# A greasy groove edged with charge: binding a Burkholderiales oxidoreductase

## The site and the starting binder

The patch to be covered here poses a mixed chemical problem. Much of it is greasy, built from phenylalanine, leucine and valine side chains that favor contact with other nonpolar groups. Threaded through it are arginines and aspartates, which are costly to bury without a partner of opposite charge. A binder must therefore offer nonpolar bulk in some places and well-matched charge or hydrogen bonding in others, often only a residue apart.

The target is an oxidoreductase from a Burkholderiales bacterium, possibly one domain of it: MSTPILIQSRKPVPNRWRIREAEPSPGLPGEPTALAAGDLVPLALWKAVRERLAGPSHDLAARVGVLLSPEDDPYELRTDLHRLGAIAIRFPVFTDGRGYSAARLLRQQLGYRGLLMAVGDVLRDQLLLLERCGFDTFWLREDQNVIDALAAFDDFSDAYQAAAARVPLFARRQPRGETRP

The starting binder is a 93-residue minibinder rich in phenylalanine: RFRDLFDDLSEETRRIVRRLFTFFILYFFDNFYSENPRAFFYDLWEKFGSGRFFIDPDGGFDFDPFPDDPINRRLIQELLFDFIDDFDFYFFR

Predicted complex (target, then binder):
């Protein structure tokens, strides 16, 4: 029961990514890095090795990803966005809002167009919210069923649409503190 | 804290809390967020908590968000609002 499957753009795909620990050795200057295609590396490790990945004859950066923790600043990747294969954002718990905000910053302010992956405490019930924030790739928590999770993208569309359609009963509710029509 | 109790709840109850969390946040985003999110969510909870927030019983909910047990309902409310209080509403830092 260990077939690793991701959801990517609402389809199941083989998970070929690996999370690297925060302390992998970056190697000595002038030596090859220990990184391999499919590695998700912590921001600190990426910053230590990224200049060695900048050569025109080596495109490893397009095949690795950077793993952001909640305390990491996504602005630190702004000069790398054009070459990174993926950015993964770690959710220690599904309620941690920093990951949602980082995704919107990357997509809307920094223009990141590569894979944006949610990892960690990622459950079916959060997939719509995550997608709304800009995630397109989902590494579900181990106890989640991928087939069941794919259905979650339809969970709230009917309920949400029904709420909007019946809001004359709920009245554009006029949320407190808003004057918008 | 109620957050510490979350992992000890039944999977059914945890799923209710997670689905309410997602629905409340999505609804906030799509209905012109308020400068007072807590008041917005309390108003939403009263509609949802009465079981009358079924916009359409056939309209896409596949769970009852408010179990019959009043203690479970109060626990769900406290967990949900504890989680909402931790959510970062400042997406444009």
């Amino acid at each position: 029961m260990s077939t690793p499957i991701l959801i990517q753009s609402r389809k199941p795909v083989p998970n070929r990514w690996r999370i690297r620990e925060a302390e992998p050795s970056p190697g000595l200057p002038g030596e090859p890095t220990a990184l391999a295609a499919g590695d998700l590396v912590p921001l600190a490790l990426w910053k230590a090795v990224r200049e060695r990945l900048a050569g025109p004859s080596h495109d490893l950066a397009a095949r690795v990803g950077v793993l952001l923790s909640p305390e990491d600043d996504p602005y630190e990747l702004r000069t790398d966005l054009h070459r990174l294969g993926a950015i993964a954002i770690r959710f220690p718990v599904f309620t941690d809002g920093r990951g949602y905000s980082a995704a919107r910053l990357l997509r809307q302010q920094l223009g990141y167009r590569g894979l944006l992956m949610a990892v960690g405490d990622v459950l079916r019930d959060q997939l719509l919210l995550l997608e709304r924030c800009g995630f397109d790739t989902f590494w579900l928590r181990e106890d989640q069923n991928v087939i069941d999770a794919l259905a979650a993208f339809d969970d709230f569309s009917d309920a949400y649409q029904a709420a909007a359609a019946r809001v004359p009963l709920f009245a554009r509710r006029q949320p407190r503190g808003e004057t918008r029509p | 804290r109620f957050r510490d109790l979350f992992d000890d709840l039944s999977e059914e109850t945890r799923r209710i809390v997670r689905r309410l969390f997602t629905f409340f946040i999505l609804y906030f985003f799509d209905n012109f967020y308020s400068e007072n999110p807590r008041a917005f969510f309390y108003d939403l909870w009263e509609k949802f908590g009465s079981g009358r927030f079924f916009i359409d019983p056939d309209g896409g909910f596949d769970f009852d968000p408010f179990p019959d047990d009043p203690i479970n309902r109060r626990l769900i409310q406290e967990l949900l609002f504890d989680f909402i209080d931790d959510f970062d509403f400042y997406f444009f830092r």

All structures here are computed models, and every change in binding is judged by how a structure prediction model rates the interface, not by a laboratory measurement.

In the starting model, the binder's helix 2 lies at the center. Its Leu26 packs against target Leu128, Leu129, Arg132 and Phe156, its Asp30 forms a salt bridge with target Arg132, and its Arg15, Arg18 and Arg19 pair with target Asp125 and Asp155. Binder Phe21 covers target Phe94. Helix 4 and the tail after it bring Phe83, Phe87, Phe91 and Phe92 to target Thr95, Tyr100 and Arg104.

## Helix 1 against the Val93–Thr95 loop

The first mutant carries R3I, near the start of helix 1, and is predicted to bind better than the starting design. Binder Arg3 hydrogen-bonds to target Thr95; Ile3 gives that up and only grazes target Val93. The pose shifts, and binder Phe21 now reaches target Leu129 while Tyr90 reaches Gly97. A plausible reason is that a nonpolar side chain suits the neighborhood of Val93 better than a charged one. R3I is carried forward as the new parent.

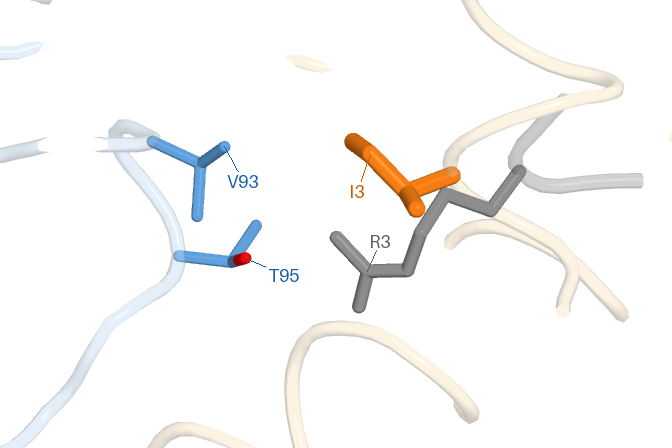
Close-up of R3I, with the old side chain in gray, the new one in orange and target residues Val93 and Thr95 in blue. Throughout, dashed lines are the polar contacts of just the one model drawn; the text goes by what most predictions agree on, which may be fewer bonds.

F6Y, one turn further along helix 1, scores below the parent. Both Phe6 and Tyr6 pack on target Phe94, so the contact itself survives. What changes is a hydroxyl group added at a nonpolar contact, which may be the cost. The pose also moves: binder Tyr90 leaves target Gly97 and Arg98, and Phe91 leaves Cys133, while Phe87 gains Gly97. The parent stays as it was.

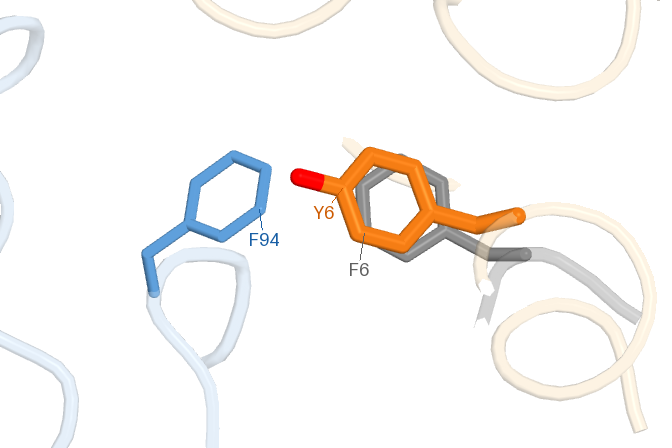
Close-up of F6Y beside target residue Phe94.

## Helix 3 and the loop that follows it

L44F, in helix 3, is strongly disfavored by the calculation, and the model no longer settles on a reliable placement for the mutant. In the parent, binder Leu44 has no lasting contact with the target, so the interface does not explain the drop. One possibility is that the larger ring disturbs packing within the binder itself. The parent is kept.

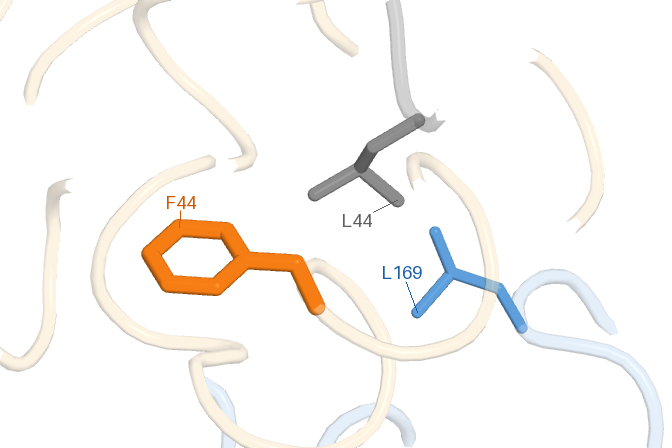
Close-up of L44F, the variant laid onto the earlier design's pose, with target residue Leu169.

In the loop after helix 3, F53H sends the predicted affinity down sharply. Binder Phe53 packs on target Phe170, outside the central patch, and His53 holds no steady contact there. A smaller, more polar ring is probably a poorer partner for a phenylalanine. The tail rearranges too: binder Phe92 picks up target Arg104 and Cys133, but Tyr90 loses Gly97 and Arg98, and Phe91 loses Tyr100. The parent is unchanged.

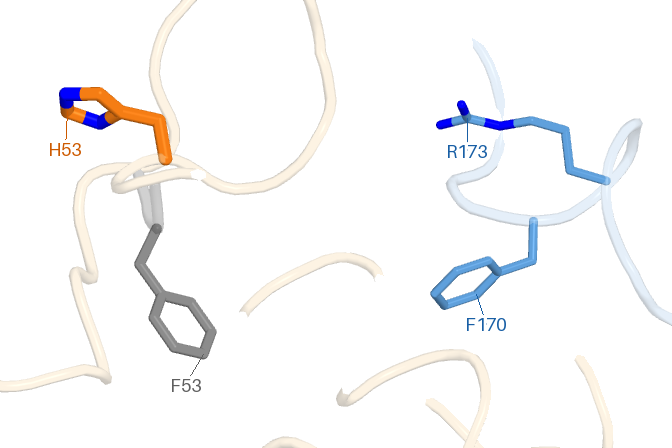
Close-up of F53H with target residues Phe170 and Arg173.

The mutant F48L/D58E/F87Y combines changes in helix 3, the following loop and the C-terminal tail, and it scores far below the parent, again without a trustworthy pose. In the parent, binder Phe48 packs on target Phe170 and Phe87 on target Tyr100, while Asp58 has no steady contact. Two aromatic contacts are thus altered at once, which may matter, but the blame cannot be divided among the three mutations. None is kept.

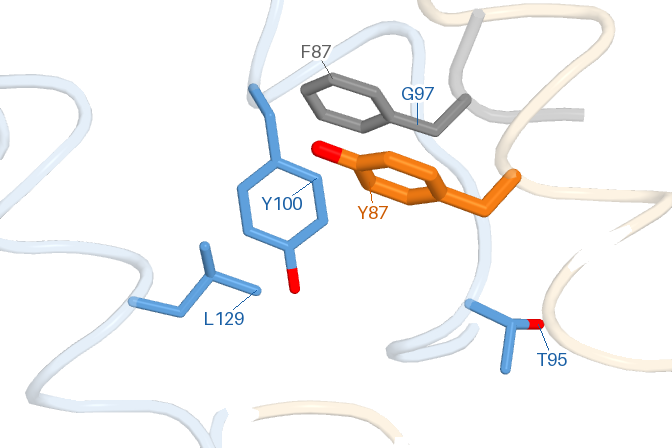
Close-up of F87Y with target residues Thr95, Gly97, Tyr100 and Leu129.

S50E, at the end of helix 3, is predicted to be neutral. Neither binder Ser50 nor Glu50 keeps a steady contact with the target, and although the pose shifts, no contact is recorded as made or broken. With nothing to gain or lose at the surface, a flat result is unsurprising. The mutation is not adopted.

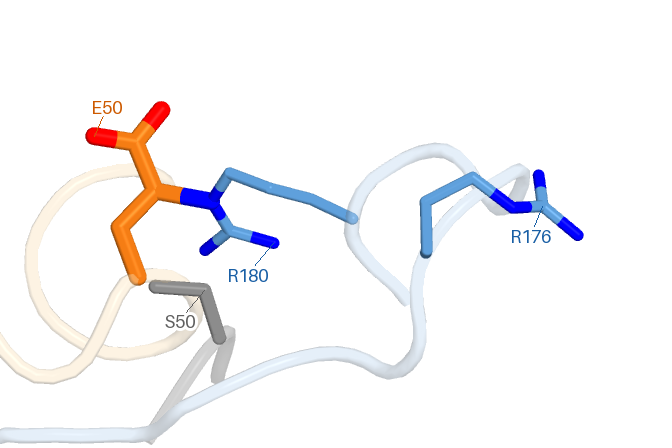
Close-up of S50E with target residues Arg176 and Arg180.

## The turn between helices 2 and 3

Y33D, in the loop between helices 2 and 3, is favored by the calculation over the parent. Neither side chain touches the target steadily, so any effect is indirect. As the pose shifts, binder Leu79 gains target Thr95, and Phe83 trades Phe94 and Thr95 for Gly97. Binder Arg18 also comes near target Arg141, a pairing of like charges, and Tyr90 loses Gly97. This mixed ledger does not explain the improvement. Y33D joins R3I in the new parent.

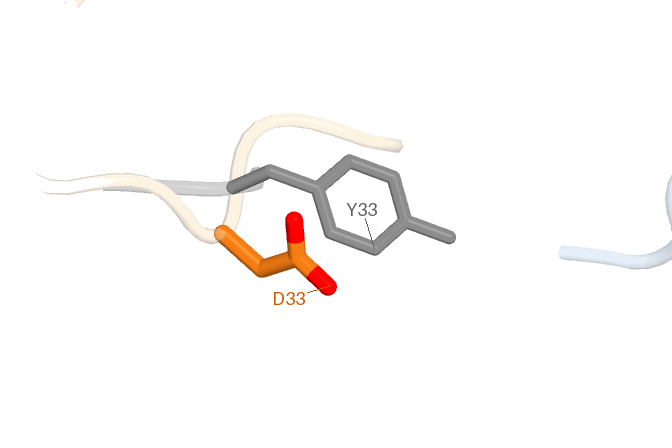
Close-up of Y33D, with no target residue near enough to be drawn.

A39D, near the start of helix 3, is predicted to bind worse than this parent. Here too, neither the old nor the new side chain holds a contact with the target. The changes elsewhere even look helpful: binder Phe87 packs on target Gly97, Phe91 packs on Ser101, and the like-charge approach of Arg18 to Arg141 disappears. The contacts leave the result unexplained, and the parent stands.

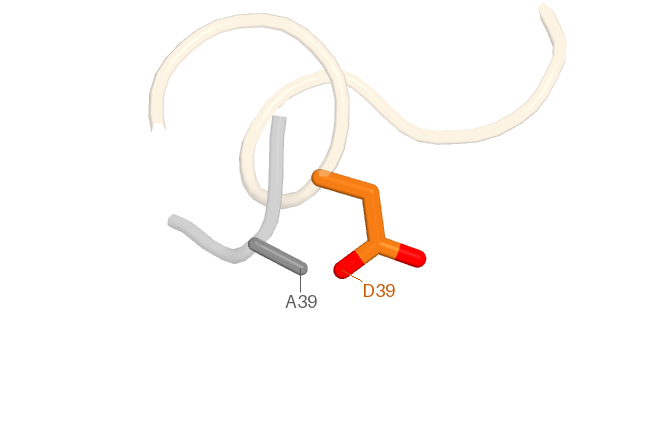
Close-up of A39D, with no target residue near enough to be drawn.

## The long central helix

R18Y/G59H/F83M touches helix 2, a loop and helix 4, and is predicted to be strongly deleterious. Binder Arg18 packs on target Phe94, Leu123, Asp125 and Gln126; Tyr18 keeps Phe94 and Gln126, adds Thr95 and hydrogen-bonds to Tyr100, but leaves Asp125. His59 packs on target Asp158, where Gly59 only brushed Asp155. Met83 loses all steady contact, including Phe83's packing on Gly97 and Tyr100 and its backbone hydrogen bond with Thr95. Losing a positive charge beside Asp125 and an aromatic ring at position 83 may both contribute, though the mutant cannot separate them. The parent remains.

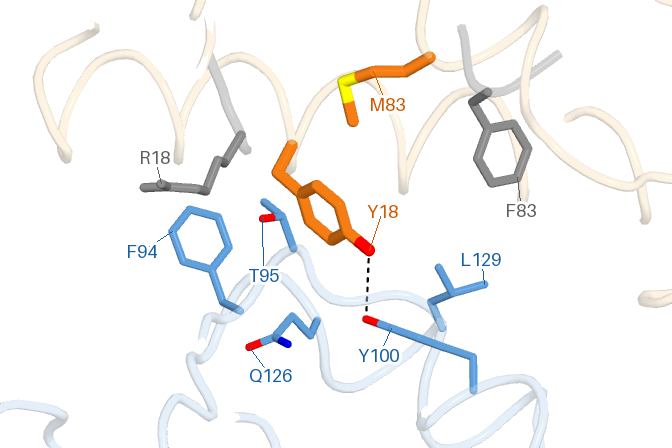
Close-up of R18Y and F83M, the old binder laid onto the new pose, with target residues Phe94, Thr95, Tyr100, Gln126 and Leu129.

With L26P/K47R/I55K, predicted affinity decreases greatly and no dependable pose emerges. In the parent, binder Leu26 sits mid-helix against target Leu128, Leu129, Arg132, Phe156 and Tyr160; Ile55 packs on Ala159, and Lys47 merely grazes Phe170. Proline fits poorly inside a helix, so L26P is a likely culprit, yet I55K also places a charge at a nonpolar contact, and the three are untested alone. The parent is retained.

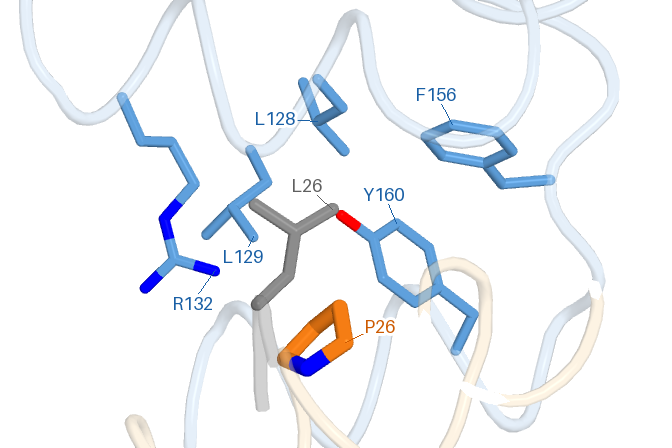
Close-up of L26P with target residues Leu128, Leu129, Arg132, Phe156 and Tyr160.

## Helices 2 and 4 around the Thr95–Gly97 loop

F23Y/F32P/D86S spans helix 2, the loop after it and helix 4, and scores above the parent. Binder Tyr23 packs on target Phe156 just as Phe23 does, and position 32 has no steady contact either way. The clearest local change is at position 86: Asp86 lies close to target Asp96, a like charge, whereas Ser86 hydrogen-bonds to the backbone of Thr95 and Gly97. Relief of that repulsion may help, but the gain belongs to the trio. Binder Phe83 and Phe87 gain Thr95 and Gly97, while Asp30 loses its hydrogen bond to Tyr160. All three mutations enter the new parent.

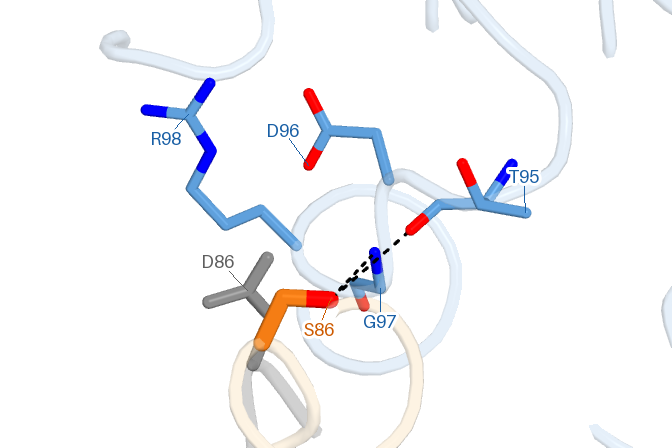
Close-up of D86S with target residues Thr95, Asp96, Gly97 and Arg98.

F21Q, in helix 2, is predicted to bind far worse. Binder Phe21 packs on target Phe94 and Thr95; Gln21 still packs on Phe94 and hydrogen-bonds to its backbone, but loses Thr95. The new hydrogen bond apparently does not repay the loss of a nonpolar ring. Elsewhere, binder Arg19 gains a salt bridge with target Asp125, while Ile3 loses Val93 and Ser86 its hydrogen bond to the backbone of Thr95. The parent holds.

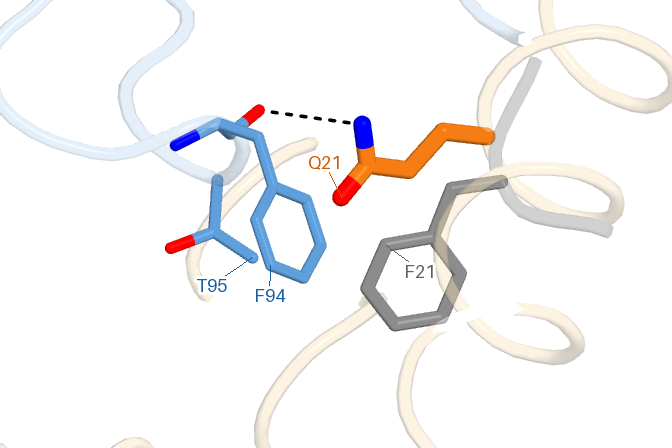
Close-up of F21Q with target residues Phe94 and Thr95.

The mutant F29M/F83M/F91Q, covering helix 2, helix 4 and the tail, is disfavored by the calculation. Binder Met29 keeps target Arg132 and reaches Arg104 but gives up Leu129 and Cys133. Met83 only skims Thr95, where Phe83 also covers Gly97 and Tyr100. Gln91 keeps the backbone hydrogen bond to Arg104 and its packing on Arg104 and Leu105, and now hydrogen-bonds to Gln109. Three aromatic rings are lost together, which may weaken the packing, but their shares are unknown. The parent is kept.

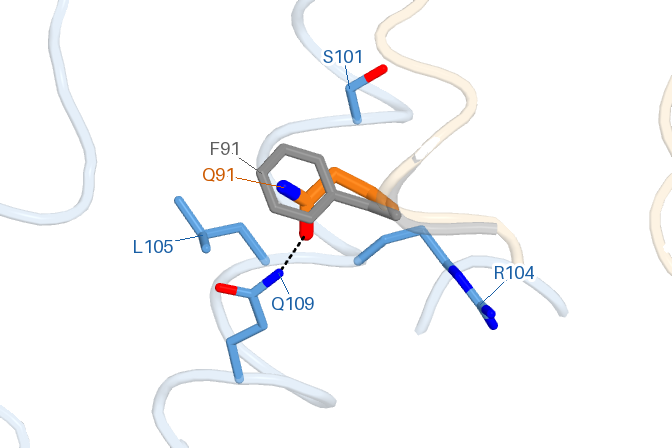
Close-up of F91Q with target residues Ser101, Arg104, Leu105 and Gln109.

## The outer loop and the chain's beginning

P57Y, in the loop after helix 3, leaves the predicted affinity essentially level. Binder Pro57 has no steady contact, whereas Tyr57 packs on target Phe156. The shifted pose also shows binder Arg19 in a salt bridge with target Asp125 and Asp30 hydrogen-bonded to Tyr160. Why these additions bring no gain is not apparent from the contacts. The mutation is left out.

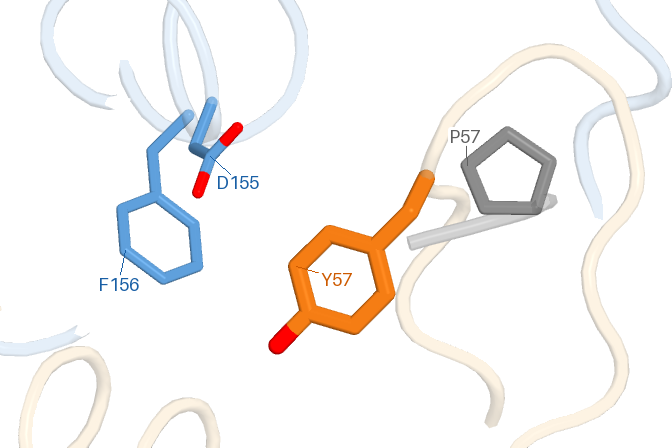
Close-up of P57Y, the old binder laid onto the new pose, with target residues Asp155 and Phe156.

F2L, at the start of helix 1, makes no real difference to the score. Neither binder Phe2 nor Leu2 holds a steady contact with the target, which fits the flat outcome even though the pose shifts. The parent is again unchanged.

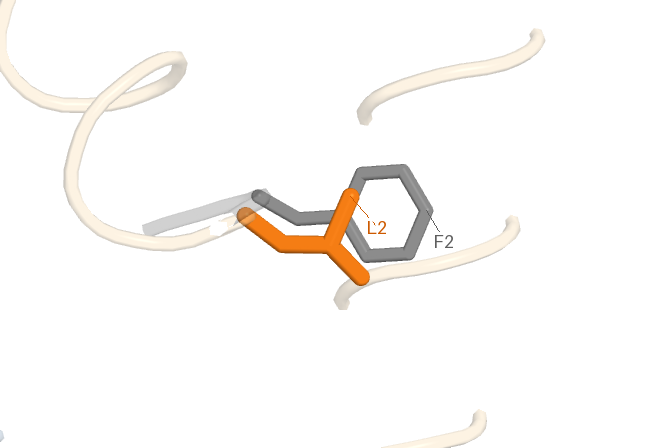
Close-up of F2L, the old binder laid onto the new pose, with no target residue near enough to be drawn.

The best design of the run is therefore the parent carrying R3I, Y33D and F23Y/F32P/D86S, predicted to bind far better than the starting binder: RFIDLFDDLSEETRRIVRRLFTYFILYFFDNPDSENPRAFFYDLWEKFGSGRFFIDPDGGFDFDPFPDDPINRRLIQELLFDFIDSFDFYFFR

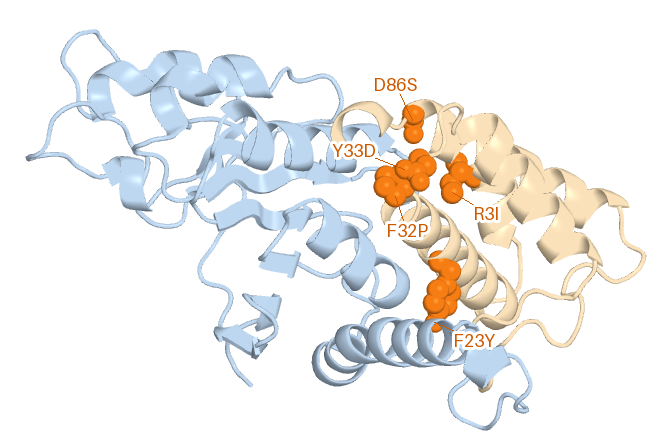
The whole final complex, with the target in pale blue, the binder in pale orange and the side chains that differ from the start as orange spheres.

## What this target wants from a binder

The predictions favor a nonpolar face toward target Val93 and Phe94. Isoleucine at binder position 3 is preferred to arginine, and phenylalanine at positions 6 and 21 to tyrosine and glutamine, respectively. Next to that face, an arginine at position 18 suits target Asp125, which it meets in a salt bridge in the final model; its replacement by tyrosine was tested only in company.

Deeper in the groove, Leu26 and Phe29 cover target Leu129 and Arg132, while Asp30 supplies the negative charge that Arg132 calls for. Nonpolar bulk looks right at 26 and 29, and proline within this helix is best avoided, though neither position was tested alone. At position 23, tyrosine keeps the packing on target Phe156.

Around Thr95 to Tyr100, an aromatic ring at position 83 seems worth keeping, since both mutants with methionine there score worse, each alongside other changes. A small polar side chain at 86 looks better than an acid facing Asp96, with the same caution. Phe87 and Phe91 extend the aromatic cover toward Tyr100 and Arg104.

Finally, contact is not the whole story. Phe53, at the edge, is preferred to histidine, and Leu44 and Ala39 resist the changes tried despite having no steady contact, while positions 2, 50 and 57 tolerate theirs. New contacts alone are a weak guide: several mutants gain them without any predicted benefit.